A binding site that mixes exposed nonpolar side chains with lysines, arginines and glutamates poses a double problem: a partner must cover the oily patches without leaving nearby charges buried and unpaired. The target here, a Clp R domain-containing protein or possibly one domain of it, offered such a surface to a 64-residue minibinder. All structures and changes in binding came from computed assessments of predicted interfaces, and none was measured.

Target sequence: MFERFTDDARQVVGQAGREAAQLRHGQIGTEHLLLAVVAMPHDPSAAVLVEAGLDHAAVRRAVRRLLGGADDAEALAAIGVDLDAVREAVESAFGEGALDAPAEGQESRRRGWFRADAKGGRVPFTPRAKKVLELSLRESLRLKSGRIGVGHLLLGVVREGEGLGARIIADHGLDFAALRRAVDATLS

Starting binder sequence: GSGVEFSEEDLRNMEEFARFLAENFSEEKIREIVEELYSLMGYQPESEEEKKRLLARALEIKRQ

Here is the predicted structure of the unmutated complex.
Amino acid sequence: MFERFTDDARQVVGQAGREAAQLRHGQIGTEHLLLAVVAMPHDPSAAVLVEAGLDHAAVRRAVRRLLGGADDAEALAAIGVDLDAVREAVESAFGEGALDAPAEGQESRRRGWFRADAKGGRVPFTPRAKKVLELSLRESLRLKSGRIGVGHLLLGVVREGEGLGARIIADHGLDFAALRRAVDATLS
Amino acid sequence: GSGVEFSEEDLRNMEEFARFLAENFSEEKIREIVEELYSLMGYQPESEEEKKRLLARALEIKRQ
Repeated sequence: MFERFTDDARQVVGQAGREAAQLRHGQIGTEHLLLAVVAMPHDPSAAVLVEAGLDHAAVRRAVRRLLGGADDAEALAAIGVDLDAVREAVESAFGEGALDAPAEGQESRRRGWFRADAKGGRVPFTPRAKKVLELSLRESLRLKSGRIGVGHLLLGVVREGEGLGARIIADHGLDFAALRRAVDATLS
Repeated sequence: GSGVEFSEEDLRNMEEFARFLAENFSEEKIREIVEELYSLMGYQPESEEEKKRLLARALEIKRQ
């Protein structure tokens, strides 16, 4: 029987593209798949991470730190600038009605739609992110789930093991074997 | 990745997945899985070539 991605898993993959776009990243990596998983905190598998302290905000901070945002934040803090406070002030001042911006929300007004996707597609997935999708199929087959859900995508990130998604989980202090057992339990 | 060029890592991953597909699924299922996977990822410049190569390789292995 063919295994199909659930609607929620499809939403995770689509959200990973939006996460990369919001961070202005030119590729969809395993870290963006992880962000998208924890953006669904009500999913039982995602809840394993969120309850361990890896909610969306925590993962996003880790992504920004690992990809070069931490040095800028520290430098600006030294001169009394808080990047979150600046962003909040900008969004408060320009939260609606920004001239000539597409009307899709505050992030859309700052950049407009991501024109790199004008050809009807998203930015490319990294090789490791593609591997995560393939491994999610393997995990569904291993568990005999009959479908590929959000938990199988998360297991794919853990099983891939080398990308920034797995690194963020490991840096948070989570043991992969214990995490795998907890996520497996949500999928039985 | 850039253009239609595939890295050595990409080619290795493609071969491993093609072999996995051939070992576990019928030809009809392989086609369905590959189509769903690339549809889910959406259009990317190299997607059509990558999909064609993966499918061709998996079916080649299956028919051995």

Each trial made one replacement in the binder and was compared with the parent sequence, the best design up to that point.

The first trial, L37I in helix 2, was predicted to boost binding. Leucine had grazed target L133, whereas isoleucine grazed target F5, and binder E9 gained a salt bridge to target R128. Moving the side-chain branch may have subtly adjusted the fit, though such faint local contacts explained little. I37 was carried forward.

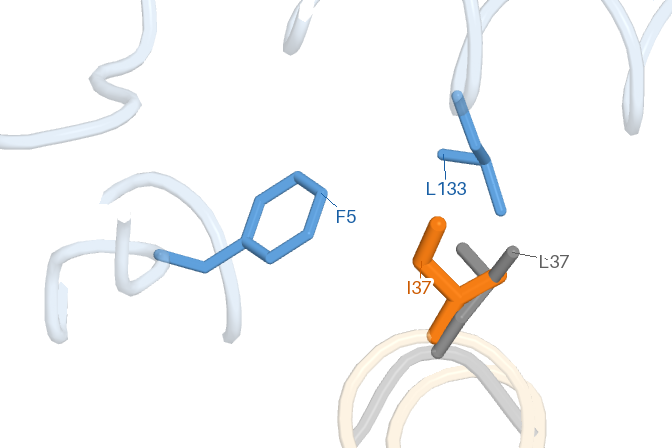
L37I is shown with target F5 and L133, with the old side chain gray, the new one orange and target residues blue, as in all close-ups. The close-ups each come from a single predicted structure, whose polar contacts are dashed; the discussion ignores those that don't recur across predictions.

M41N, also in helix 2, came out far behind in the prediction. Methionine had packed against target F125 and L133, with a backbone hydrogen bond to target R122. Asparagine kept only a faint contact with F125, and binder L40 lost target R10. A short polar amide was probably a poor substitute for a long nonpolar chain in this hydrophobic patch.

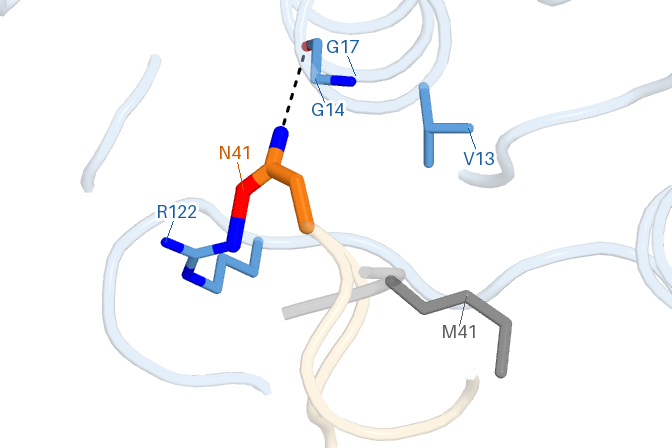
M41N is shown with target V13, G14, G17 and R122, the old binder laid onto the new pose.

Shortening a helix 2 acid with E36D was expected to reduce affinity. Glutamate had lain against target F2, R4 and F5, formed a salt bridge with target R10 and hydrogen-bonded to the F5 backbone. Aspartate retained only the hydrogen bond, suggesting that reach mattered as well as charge. Binder I37 gained packing against F5, but binder E9 lost its salt bridge.

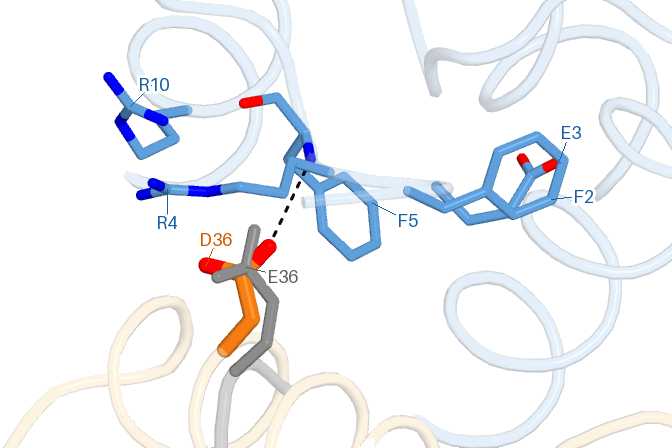
E36D is shown with target F2, E3, R4, F5 and R10.

G42Q, in the loop after helix 2, was predicted to diminish binding. Glycine had only brushed target R122, while glutamine packed against it and formed a hydrogen bond. Binder N24, however, lost contact with target L141. The local gains did not explain the outcome, although the loop may have depended on glycine's backbone freedom.

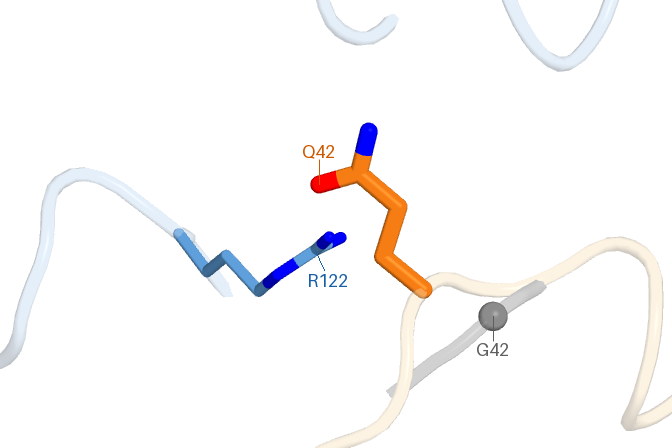
G42Q is shown with target R122.

With E50D in helix 3, predicted binding fell sharply. Aspartate preserved the salt bridge to target K130 but not glutamate's packing against it. The pose shifted, and binder E9, N24 and F25 lost target P127, L141 and L137, respectively. Maintaining the ion pair with a shorter side chain may have drawn the binder out of position.

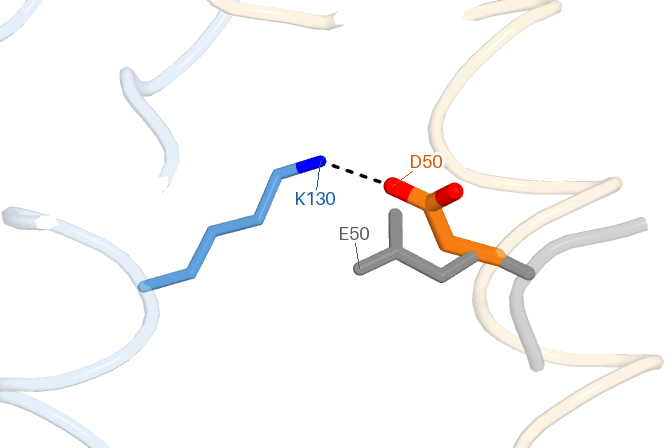
E50D is shown with target K130.

I33V in helix 2 left expected affinity about the same. Isoleucine had contacted target F2 and L137, and valine, one carbon smaller, reached only F2. The L137 contact therefore seemed dispensable, but with no clear gain the parent sequence kept I33.

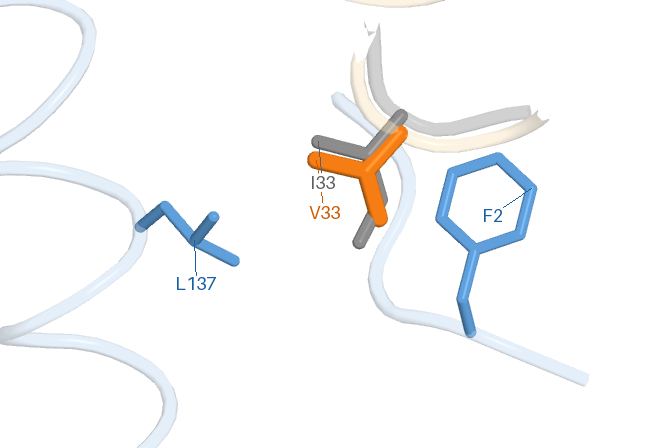
I33V is shown with target F2 and L137.

The helix 1 replacement N13D came out behind in the prediction. Asparagine had lightly touched target P127, K131 and E134, and aspartate touched only the latter two. Binder M41 gained target K130, but binder E9 lost target P127 and R128, and binder L40 lost target V13. A new negative charge near E134 may have been unfavorable, even with K131 nearby.

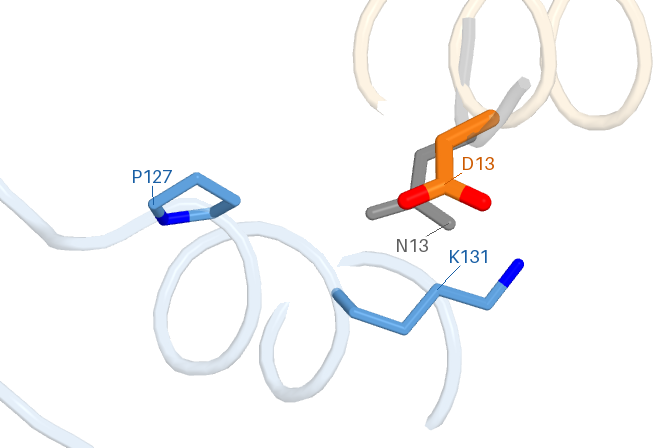
N13D is shown with target P127 and K131.

L40Y in helix 2 was predicted to diminish binding greatly. Leucine had nestled against target F5, R10 and V13, whereas the tyrosine variant could not be placed on the target with confidence. A bulky ring with a polar tip plausibly did not fit this largely nonpolar space.

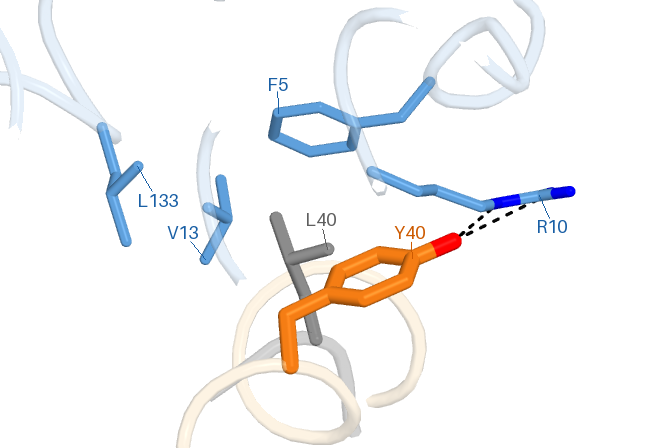
L40Y is shown with target F5, R10, V13 and L133.

A large drop in expected affinity followed E32F in helix 2. Glutamate had rested against target F2, and although phenylalanine might have paired with that ring, no reliable binding arrangement emerged. Excess bulk or the loss of a surface charge may have been responsible, but the contacts could not settle the cause.

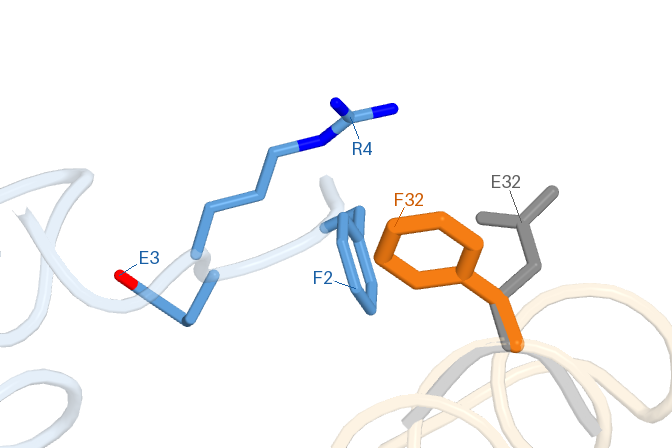
E32F is shown with target F2, E3 and R4, the variant laid onto the earlier design's pose.

M41Q in helix 2 was expected to reduce affinity substantially. Glutamine, close to methionine in length, still packed against target F125 and L133. The backbone hydrogen bond to target R122 disappeared, however, as did the contacts of binder E9 with target P127 and R128 and of binder E32 with target F2. Together with M41N, this suggested that the patch disfavored a polar amide even when it could reach.

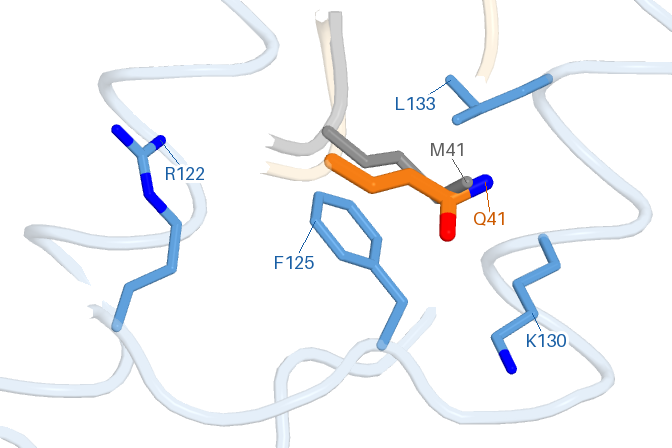
M41Q is shown with target R122, F125, K130 and L133.

In the prediction, the helix 2 replacement L40D fell far behind. Leucine's packing against target F5, R10 and V13 gave way to an uncertain pose. Although R10 offered an opposite charge, stripping water from a carboxylate beside F5 and V13 would probably have been costly. Both variants at this position pointed to a need for a medium-sized nonpolar side chain.

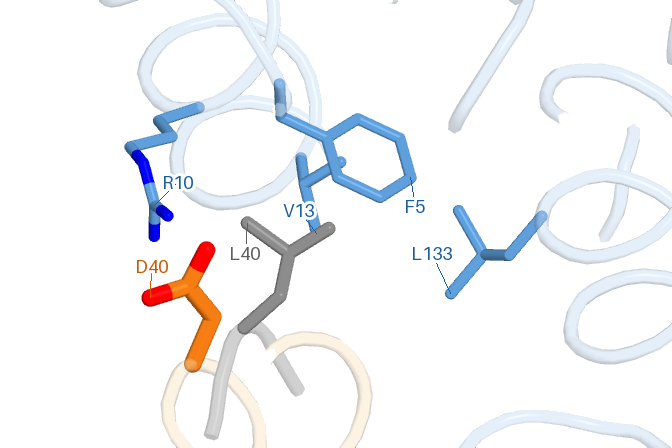
L40D is shown with target F5, R10, V13 and L133, the variant laid onto the earlier design's pose.

F20Y in helix 1 was expected to enhance affinity. Phenylalanine had packed against target L137, R138 and L141, while tyrosine kept only R138. Binder N24 also lost L141, and binder F25 lost L137. These losses did not account for the improvement, though a hydroxyl-bearing ring may have suited the polar surroundings of the arginine. Y20 joined I37 in the parent sequence.

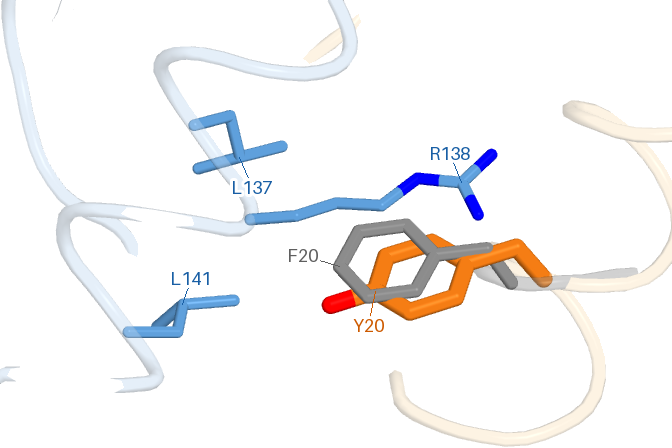
F20Y is shown with target L137, R138 and L141.

E32D in helix 2 made no appreciable difference to predicted binding. In this parent sequence glutamate only skimmed target F2, and aspartate had no persistent partner. Read alongside E32F, the result suggested a peripheral position that accepted either acid more readily than a large hydrophobic ring. E32 was retained.

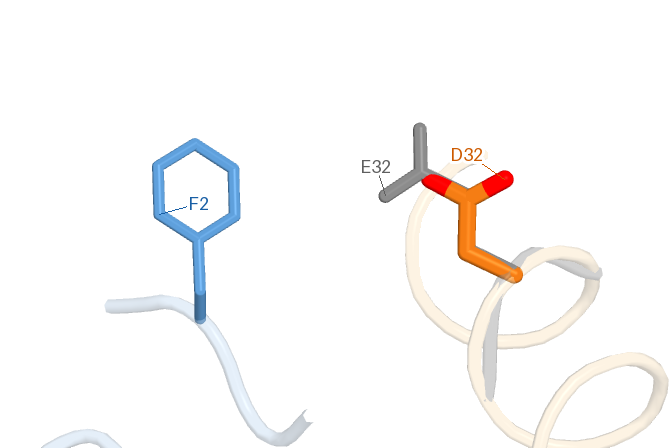
E32D is shown with target F2.

D10Q in helix 1 came out roughly level in the prediction. Glutamine kept aspartate's packing against target P127 but gave up its salt bridge to target K130. That ion pair apparently contributed little, perhaps because binder E50 also paired with the lysine. The parent sequence was unchanged.

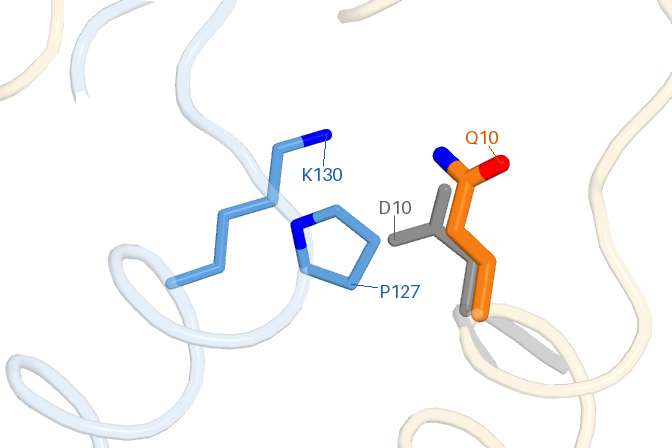
D10Q is shown with target P127 and K130.

Q44L, in the loop between helices 2 and 3, was predicted to diminish binding. Glutamine had hydrogen-bonded to the backbone of target V123 and packed against target P124. Leucine did neither, meeting target K130 instead in a different pose. A branched aliphatic chain may have been less able to hold this loop against the proline.

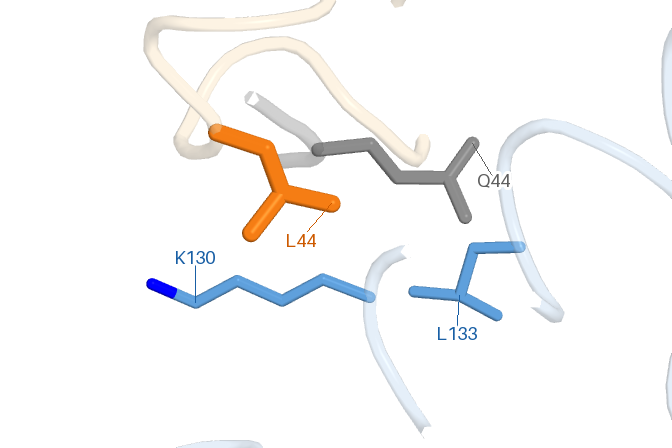
Q44L is shown with target K130 and L133, the old binder laid onto the new pose.

At the same loop position, Q44Y came out ahead in the prediction. Tyrosine also gave up the hydrogen bond to target V123 but stayed against target P124, while binder E50 lost its packing against target K130. Aromatic rings often stack well on proline, so the P124 contact probably mattered more than the hydrogen bond, a reading that also fitted Q44L. Y44 was carried forward.

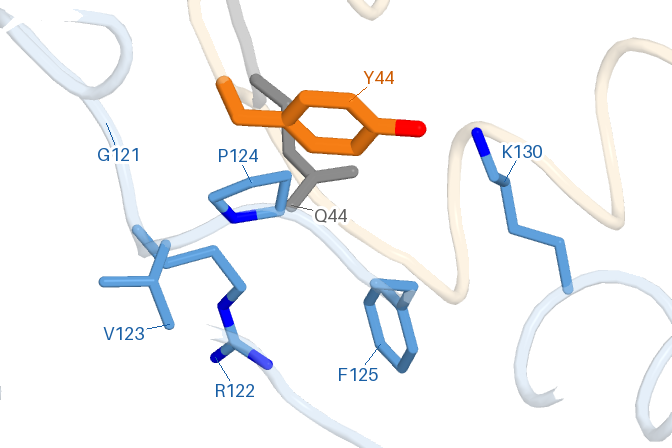
Q44Y is shown with target G121, R122, V123, P124, F125 and K130.

The best design overall thus combined L37I, F20Y and Q44Y. It came out far ahead of the starting design in the prediction, and its interface was modelled with confidence.

Final binder sequence: GSGVEFSEEDLRNMEEFARYLAENFSEEKIREIVEEIYSLMGYYPESEEEKKRLLARALEIKRQ

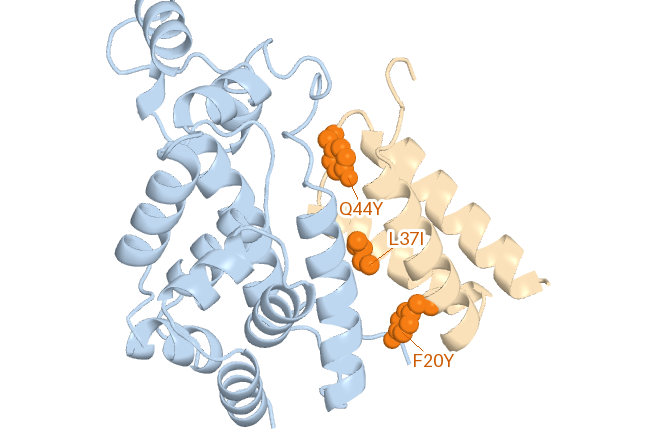
The whole final complex is shown with the target pale blue, the binder pale orange and the side chains that differ from the start as orange spheres.

For this target, the predictions favored a nonpolar center, with binder L40 against target F5, V13 and L133 and binder M41 against target F125 and L133. They favored full-length glutamates at binder positions 36 and 50, reaching target R4 and R10 and target K130, respectively. Tyrosine was preferred at binder position 20 beside target R138 and at 44 beside target P124, as was isoleucine at 37, while positions 10, 32 and 33 tolerated conservative changes. The changes to avoid were polar or oversized side chains in the center, shortened acids at 36 and 50, an acid at 13, a phenylalanine at 32, a glutamine in place of G42 and a leucine at 44.